# Shaping a minibinder against a bacterial DUF1398 protein

The target is a bacterial DUF1398 domain-containing protein.

Target sequence: MFCLEDITRIHDELGSADTLPEYLRALRDIGVRHYDSFITDGHSEYHSVDGRTLASDPAHSTFPVGDTCDRDAVLAYMTLVEQGGVGYEQMSQRLAELGMEKWTFDTVDLTITYSDKTGRALLSEQVGPTTR

Starting binder: MSEEELERLRRRAEEYRREVRALLALADLYPEPSEEREEWERRLEEVRRAYRAALREVEEAEEELAQ

Predicted starting complex, target first:
């Protein structure tokens, strides 16, 4: 069973220039099946292939997540975020107001899924080439 | 300017967009001020700048082909 120290070590070894697909593959190799990153406070939940869960500490103070979610508004906001001018906490606060609950990262399929509080997938996309 | 060159520029812009998204997805690994957080922020802004420049190149090429 992996621990938070194993995850931190993987992150440190990859460096800032490395890509999300490489990180997800390294997580898969230590037994992480998928993980959720929660918008409300920035904590993550790492789910092992054998069904156990490991939670990280919150990264920031709580932003309440809206009970309804306008998918098009979330996607439009992400277009702005991609081009700059938005800090991490500002992005998290706005996404929470728009009703986005979490990103889910799949270490086998190499996907990110954006989800609202009901578990509805707002967007799912490949995070790197489909072949190694 | 050729259609092939325009498509190359579009692919490069898309690669930068994906890199920005990948860096944003890793934000939670840097939960507090640190040297690693500062380096991540510098890299994110660098890639955002490259993405905006790539978008301008695509826009300019599209305008040229439209003439």
């Amino acid at each position: 069973m992996f621990c938070l120290e194993d995850i931190t070590r993987i992150h440190d070894e990859l460096g800032s220039a490395d890509t999300l697909p490489e990180y997800l593959r390294a997580l898969r190799d230590i037994g992480v099946r998928h993980y959720d990153s929660f918008i409300t406070d920035g904590h993550s939940e790492y789910h092992s292939v054998d069904g156990r869960t490991l939670a990280s500490d919150p990264a920031h103070s709580t932003f309440p997540v809206g009970d309804t979610c306008d998918r098009d508004a979330v996607l439009a906001y992400m277009t702005l975020v991609e081009q700059g001018g938005v800090g991490y906490e500002q992005m998290s606060q706005r996404l929470a107001e728009l009703g986005m609950e979490k990103w889910t990262f799949d270490t086998v399929d190499l996907t990110i899924t954006y989800s609202d509080k009901t578990g509805r997938a707002l967007l799912s996309e490949q995070v790197g080439p489909t072949t190694r | 300017m050729s259609e092939e060159e325009l498509e190359r520029l579009r692919r490069r812009a898309e690669e930068y967009r994906r890199e920005v998204r990948a860096l944003l997805a890793l934000a939670d690994l840097y939960p507090e001020p640190s040297e690693e957080r500062e380096e991540w922020e510098r890299r994110l802004e660098e890639v955002r700048r490259a993405y905006r420049a790539a978008l301008r190149e695509v826009e300019e090429a599209e305008e040229e082909l439209a003439q």

All structures and binding outcomes here are computed, not measured.

## The second helix and the connecting turn

The first variant makes p.Glu39Ala and p.Arg48Gly in the binder's second helix. Glu39 only grazes target Ser16, while Arg48 hydrogen-bonds to the target backbone at Val81 and Val86 and lies against Gln83 and Gly84 between them. The pair hurts predicted binding, so the starting design remains the reference. Ala39 has no steady partner and Gly48 scarcely reaches the target. The lost hydrogen bonds are the likely cause, though glycine may also loosen the helix.

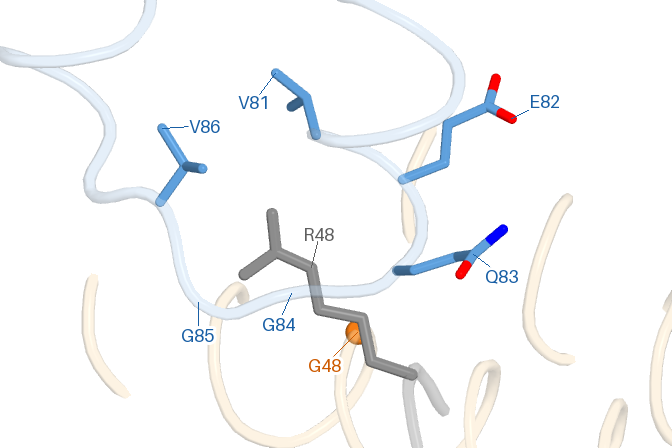
Binder p.Arg48Gly beside target Val81 to Val86, with the old side chain in gray, the new in orange and target residues in blue. Each close-up shows one of several predicted models, with close polar atoms joined by dashes; the text counts only contacts that most of the models share.

Where the binder's first helix ends, p.Tyr30Leu and p.Pro31Val replace a tyrosine resting on target His11 and a proline brushing target Ala59. According to the model, binding is essentially unaffected, and the reference stands. Leu30 keeps the histidine contact and Val31 settles against the alanine, so the tyrosine ring seems dispensable here.

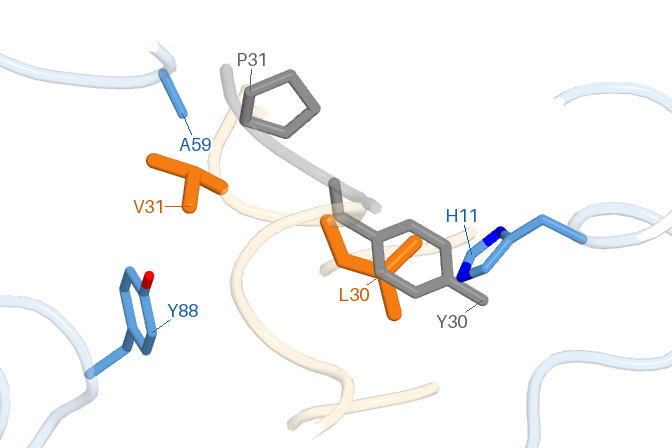
Binder p.Tyr30Leu and p.Pro31Val with target His11, Ala59 and Tyr88.

In the second helix, p.Arg43Glu reverses the charge of a residue that skims target Ser16 and Ala17. The prediction is a neutral change, and it is not kept. Glu43 finds no lasting partner, which suggests that neither charge matters much in this setting.

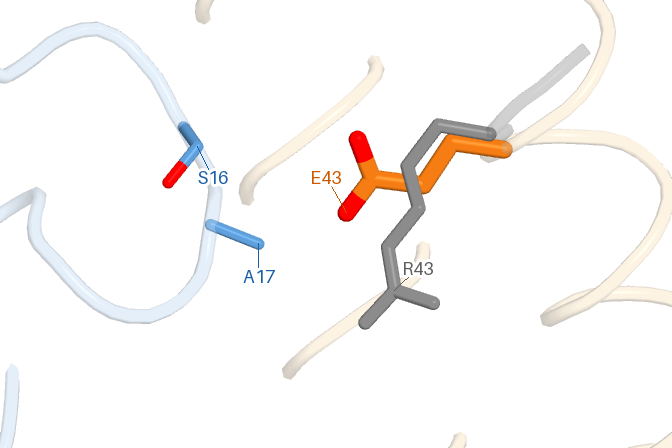
Binder p.Arg43Glu near target Ser16 and Ala17.

Next come p.Arg21Pro and p.Arg48Tyr. Binder Arg21, in the first helix, forms salt bridges with target Glu82 and Glu125 and a hydrogen bond to target Tyr114; Arg48 holds the target backbone. The mutations badly hurt predicted binding and are dropped. The model cannot place this variant reliably, so there are no new contacts to read. Proline probably disrupts the helix, on top of the loss of both arginines.

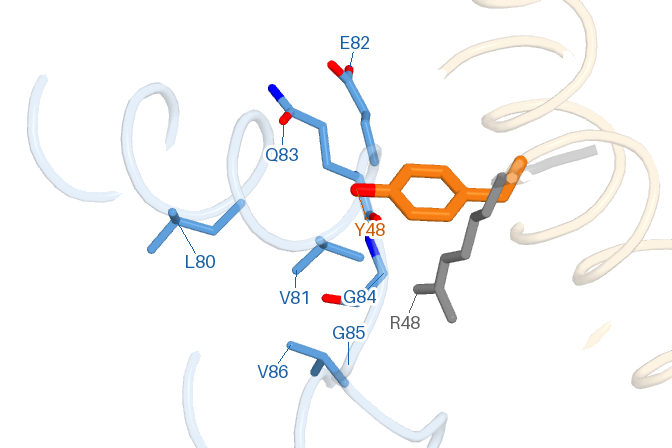
Binder p.Arg48Tyr, overlaid on the reference pose, beside target Leu80 to Val86.

## The first helix against the target's sheet

The single mutation p.Asp28Ser changes a first-helix residue that hydrogen-bonds to target Ser37 and Tyr88 and leans on the latter. In the model it increases binding, and the variant becomes the reference. Ser28 keeps the bond to Ser37, while binder Ala25 and Leu26 gain contact with target Trp103 and Phe105, respectively. A smaller, uncharged side chain plausibly lets the helix sit closer on the sheet, although binder Arg17 and Arg21 each give up a polar interaction.

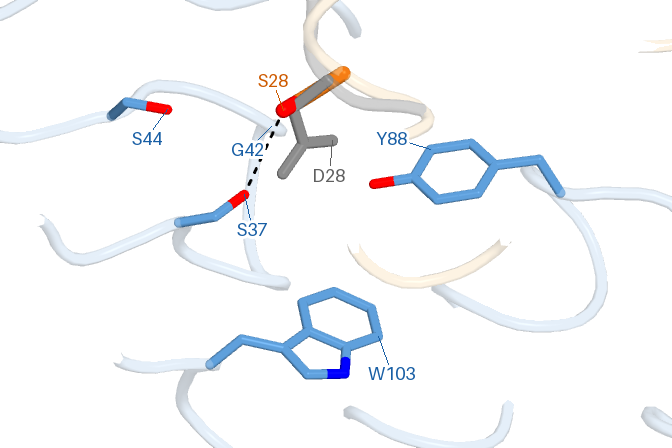
Binder p.Asp28Ser among target Ser37, Gly42, Ser44, Tyr88 and Trp103.

Nearby, p.Ala27Gly removes a methyl group lying against target Tyr88, and p.Pro31Gln replaces a loop residue that now has no stable contact. The computed result is an improvement, and both are carried forward. Gln31 reaches target Ala59 and Tyr88. Gly27 hardly meets that tyrosine, but binder Trp40 now contacts it and the Ser28 backbone hydrogen-bonds to it. The ring may be better accommodated, though either mutation could be responsible.

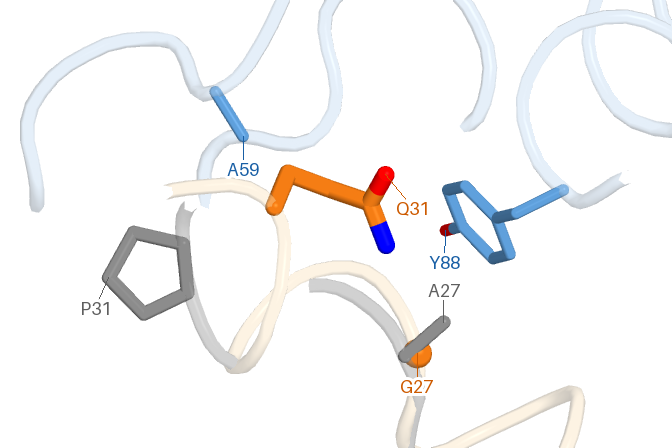
Binder p.Ala27Gly and p.Pro31Gln with target Ala59 and Tyr88.

The next variant combines p.Glu19Met and p.Ala25Ile in the first helix. Glu19 sits near the like charge of target Asp18, and Ala25 nestles against target Trp103, Phe105 and Ile112. The combination greatly hurts predicted binding and is discarded. Met19 touches target Ala17 and Ile25 keeps alanine's partners, but binder Leu26 leaves Phe105 and Ser28 loses its backbone bond to target Tyr88. The branched isoleucine may prop the helix off the sheet.

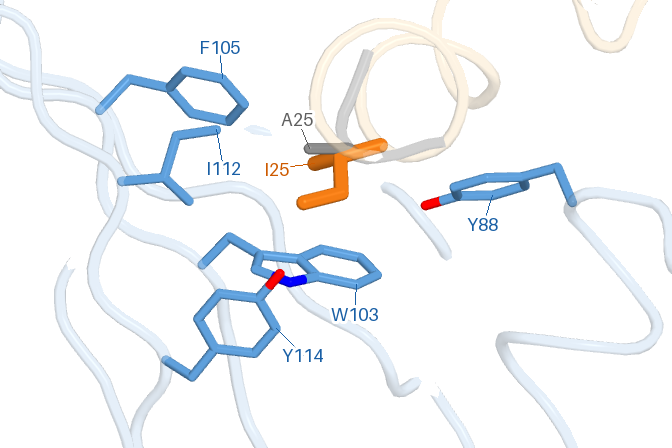
Binder p.Ala25Ile facing target Trp103, Phe105, Ile112 and Tyr114.

Four mutations arrive together: p.Arg21Gln, p.Gly27Asn, p.Ser28Glu and p.Glu36Arg. Arg21 bridges target Glu82 and Glu125, Gly27 grazes target Tyr88, Ser28 bonds to target Ser37 and the Gly42 backbone, and Glu36, in the second helix, lies near target Asp12. Modelled binding decreases sharply, leaving the reference in place.

Gln21 hydrogen-bonds to target Glu82 and Tyr114, Asn27 does so to target Tyr88, and Arg36 forms a salt bridge with target Asp12. These gains apparently cannot repay the lost Arg21 salt bridges and Ser28 hydrogen bonds. Glu28, which only brushes target Ser44 and Tyr46, is probably too long for serine's niche.

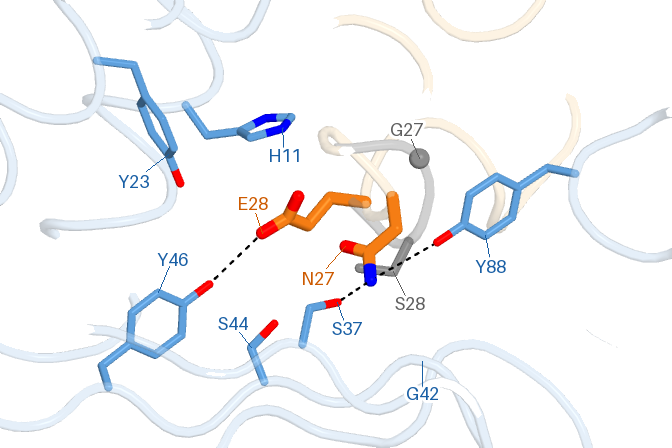
Binder p.Gly27Asn and p.Ser28Glu with target Ser37, Gly42, Ser44, Tyr46 and Tyr88.

## Around target His11 and Ala17

In the first helix, p.Glu15Lys changes a residue with no settled partner, and p.Glu19Asp shortens the acid near target Asp18. In sum, the predicted change is neutral, and neither is retained. Lys15 stays unengaged and Asp19 rests on target Ala17, consistent with both positions being peripheral.

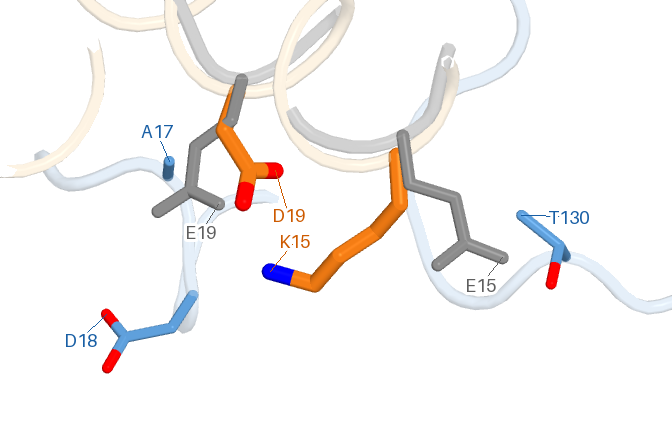
Binder p.Glu15Lys and p.Glu19Asp with target Ala17, Asp18 and Thr130.

The pair p.Leu29Phe and p.Ala53Glu alters a first-helix leucine lying on target His11 and a second-helix alanine clear of the target. It helps predicted binding and gives a new reference. Phe29 lies on the same histidine and Glu53 makes no steady contact. An aromatic ring may suit the imidazole better, but the contacts alone do not explain the gain.

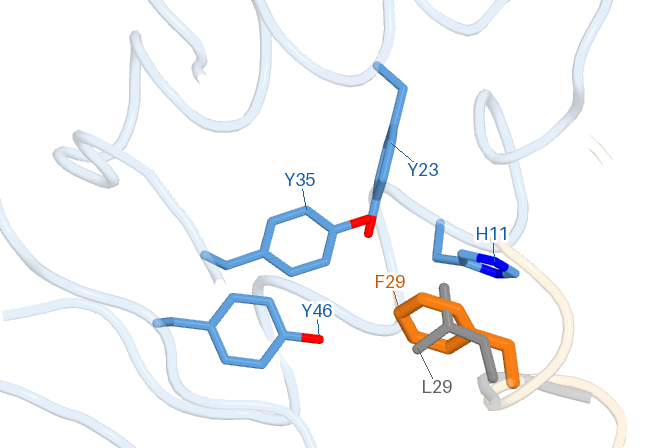
Binder p.Leu29Phe among target His11, Tyr23, Tyr35 and Tyr46.

Along the first helix come p.Val20Ile, p.Ala22Leu, p.Leu26Phe and p.Phe29Ile. Val20 contacts target Glu82; Ala22 skims target Ala17, Leu20 and Ile112; Leu26 meets target Ser16, Leu20 and Phe105; and Phe29 rests on target His11. According to the model, the set decreases binding, so it is dropped. Both isoleucines keep their predecessors' partners, Leu22 presses on target Leu20 and Ile112, and Phe26 adds target Gly15 and Tyr23. More contact need not mean a better fit: crowding or the lost ring at 29 could be the cost.

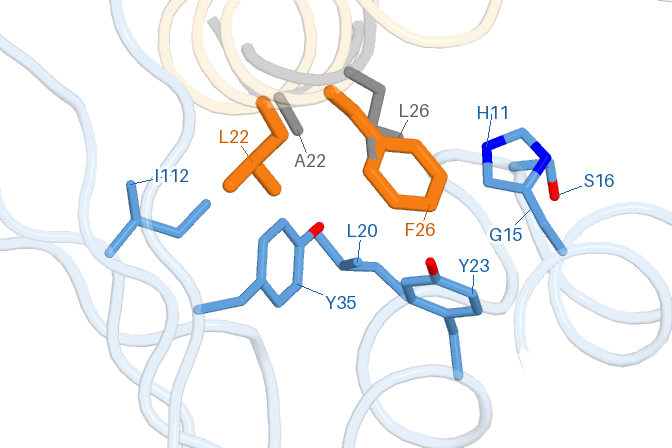
Binder p.Ala22Leu and p.Leu26Phe with target Gly15, Ser16, Leu20, Tyr23 and Ile112.

## The aromatic patch and its margins

With p.Glu15Ser and p.Gly27Asp, the binder replaces a glutamate now touching target Thr130 and the glycine beside target Tyr88. The prediction is a large setback, and the reference holds. Ser15 loses touch with the target and Asp27 meets target Met91. Binder Gln31 leaves Tyr88, and Arg17 trades its salt bridge with target Glu82 for one with Glu125. A carboxylate in the largely nonpolar surroundings of position 27 is a plausible culprit.

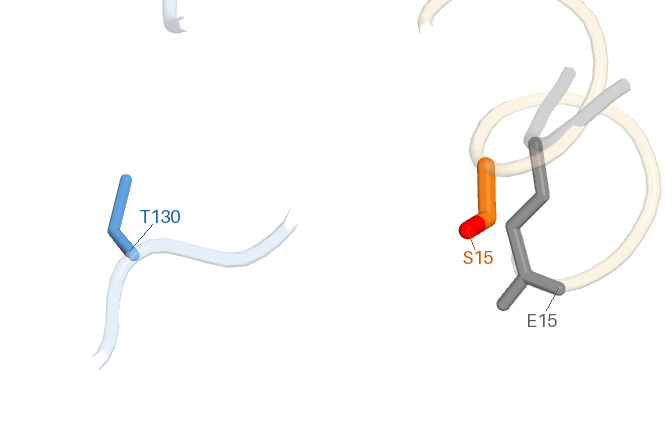
Binder p.Glu15Ser beside target Thr130.

Another variant spans both helices with p.Arg18Val, p.Ala25Gly, p.Tyr51Leu and p.Leu55Ile. Arg18 brushes target Glu125 and Thr130, Ala25 sits on target Trp103, Phe105 and Ile112, Tyr51 covers target Glu82 and Gln83, and Leu55 also meets that glutamine. These mutations severely hurt predicted binding and are not kept. Val18 contacts target Glu125 and Val127, but Leu51 retains only Glu82, and Gly25 and Ile55 make just glancing contact. Losing the methyl group at 25 may leave a gap and weaken the helix, though its share is not isolated.

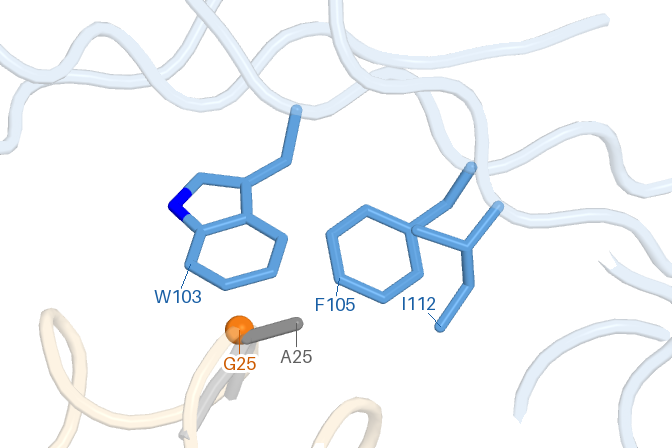
Binder p.Ala25Gly over target Trp103, Phe105 and Ile112.

On its own, p.Glu36Ala trims a second-helix residue that has no persistent contact in this reference. Modelled binding is about the same, and the mutation is set aside. Ala36 is equally unengaged, which probably explains the indifference.

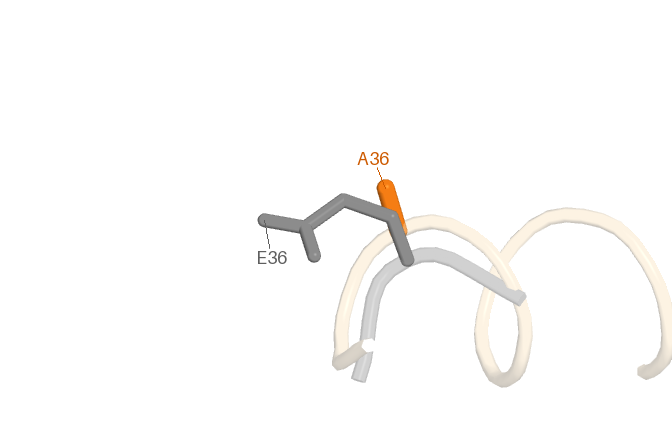
Binder p.Glu36Ala, with no target residue close enough to draw.

Back in the first helix, p.Leu24Phe and p.Ala25Leu enlarge a leucine touching target Val81 and Met91 and the alanine on the aromatic patch. The computed outcome is a setback, so the reference stays. Phe24 adds target Tyr88 and Leu25 adds target Tyr114, but binder Arg21 loses its packing against target Glu82 and Leu123, and Leu26 leaves target Leu20. The added bulk seems to displace its neighbours.

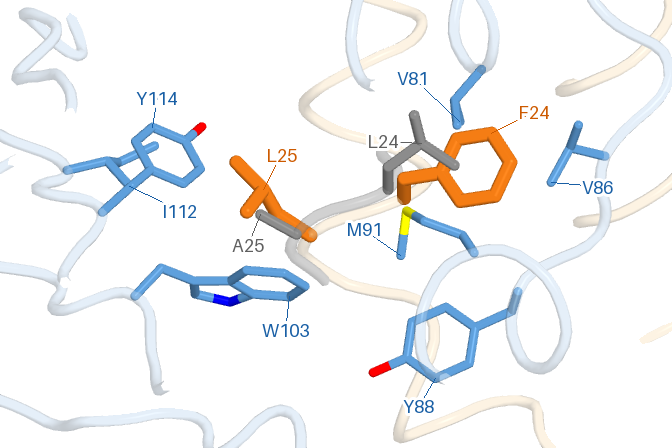
Binder p.Leu24Phe and p.Ala25Leu with target Val81, Tyr88, Met91, Trp103 and Tyr114.

In the binder's loop, p.Glu32Ser replaces an acid without a regular target partner. It neither helps nor hurts predicted binding and is not adopted. Ser32 also stays free, so this position appears to contribute little.

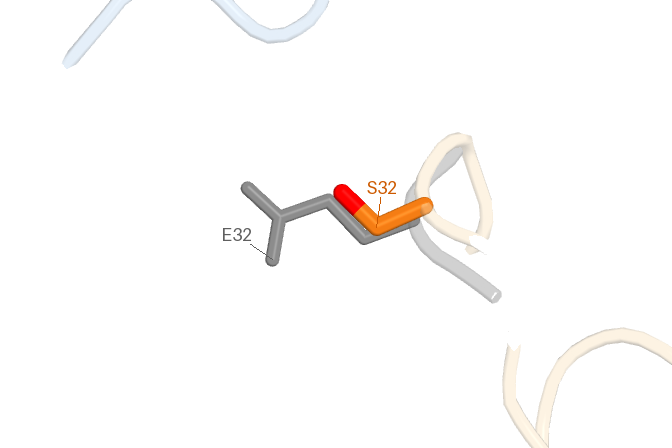
Binder p.Glu32Ser, with no target residue within drawing range.

## The flanks and centre of the site

The mutations p.Glu15Tyr and p.Arg48Glu change the glutamate on target Thr130 and the arginine bonded to the backbone of target Val81 and Val86. In the model they decrease binding, and the reference is unchanged. Tyr15 hydrogen-bonds to target Arg132, while Glu48 merely contacts target Gly84. Glutamate cannot donate hydrogen bonds to backbone carbonyls, so the likely problem, as with the earlier replacements at 48, is the missing guanidinium group.

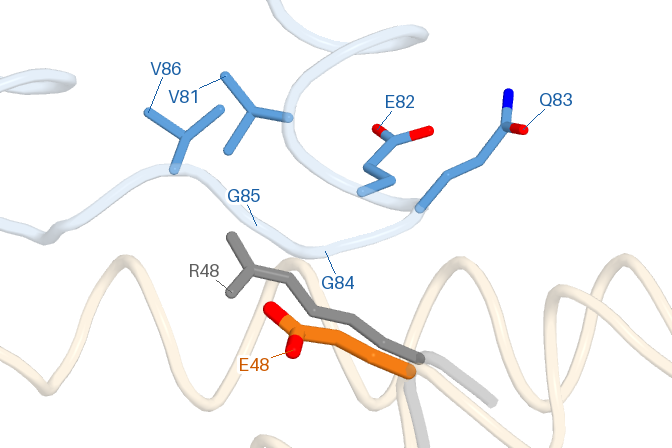
Binder p.Arg48Glu beside target Val81 to Val86.

Next are p.Phe29His, p.Glu36Ala, p.Arg43Glu and p.Tyr51Thr. Phe29 lies on target His11, Tyr51 lies on target Glu82 and Gln83, and the other two have no steady contact. The prediction is an improvement, and this variant becomes the reference.

His29 both rests on and hydrogen-bonds to target His11. Ala36 touches target Asp12, Glu43 bonds to target Ser16 and the Ala17 backbone, and Thr51 largely withdraws. The mutations at 36 and 43 are each neutral alone in earlier backgrounds, so the gain may come from His29, Thr51 or the combination; a better polar match on this flank is a reasonable reading.

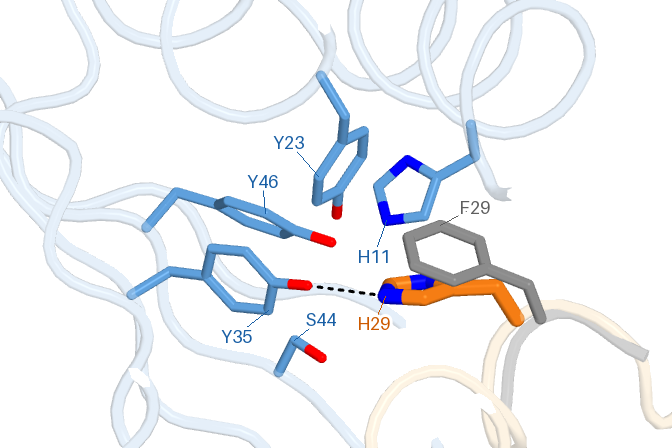
Binder p.Phe29His among target His11, Tyr23, Tyr35, Ser44 and Tyr46.

At the centre, p.Leu24Asn and p.Ala25Ile replace a leucine on target Met91 and the alanine on target Trp103 and Phe105. The pair greatly hurts predicted binding and is rejected. Both positions keep their partners and Ile25 adds target Ile112, but binder Ser28 loses its bonds to target Ser37 and Gly42. Again, bulk at 25 probably lifts the helix, and asparagine is a poor helix former.

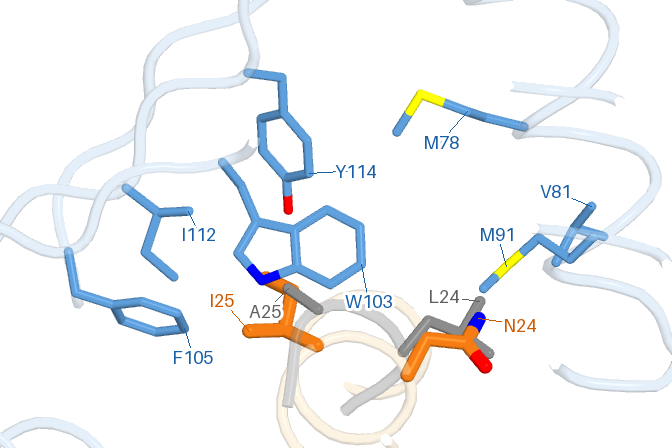
Binder p.Leu24Asn and p.Ala25Ile with target Met91, Trp103, Phe105 and Ile112.

## The whole interface

The best design carries p.Ala27Gly, p.Asp28Ser, p.Leu29His, p.Pro31Gln, p.Glu36Ala, p.Arg43Glu, p.Tyr51Thr and p.Ala53Glu relative to the start. Its interface is confidently modelled, and its predicted binding is far better than the starting binder's.

Final binder: MSEEELERLRRRAEEYRREVRALLALGSHYQEPSEAREEWERELEEVRRATREALREVEEAEEELAQ

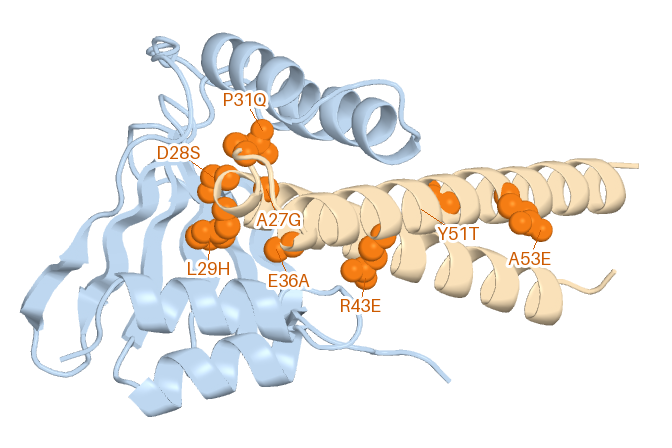
The final complex, with the target in pale blue, the binder in pale orange and side chains that differ from the start as orange spheres.

The predictions favor small binder residues where the first helix meets the target's sheet and Tyr88: alanine at 25, glycine at 27 and a hydrogen-bonding serine at 28. Only the serine's benefit is isolated; the rest is inferred from combined mutations. On one flank they favor Arg21, paired with target Glu82 and Glu125, and Arg48, bonded to the target backbone. On the other they favor a ring at 29 against target His11, with histidine in the best design, alongside Gln31 on target Ala59 and Tyr88 and Glu43 at target Ser16 and Ala17.

They argue against enlarging or removing the side chain at 25, placing acids at 27 or 28, replacing either anchoring arginine, and adding hydrophobic bulk along the first helix simply to make more contact.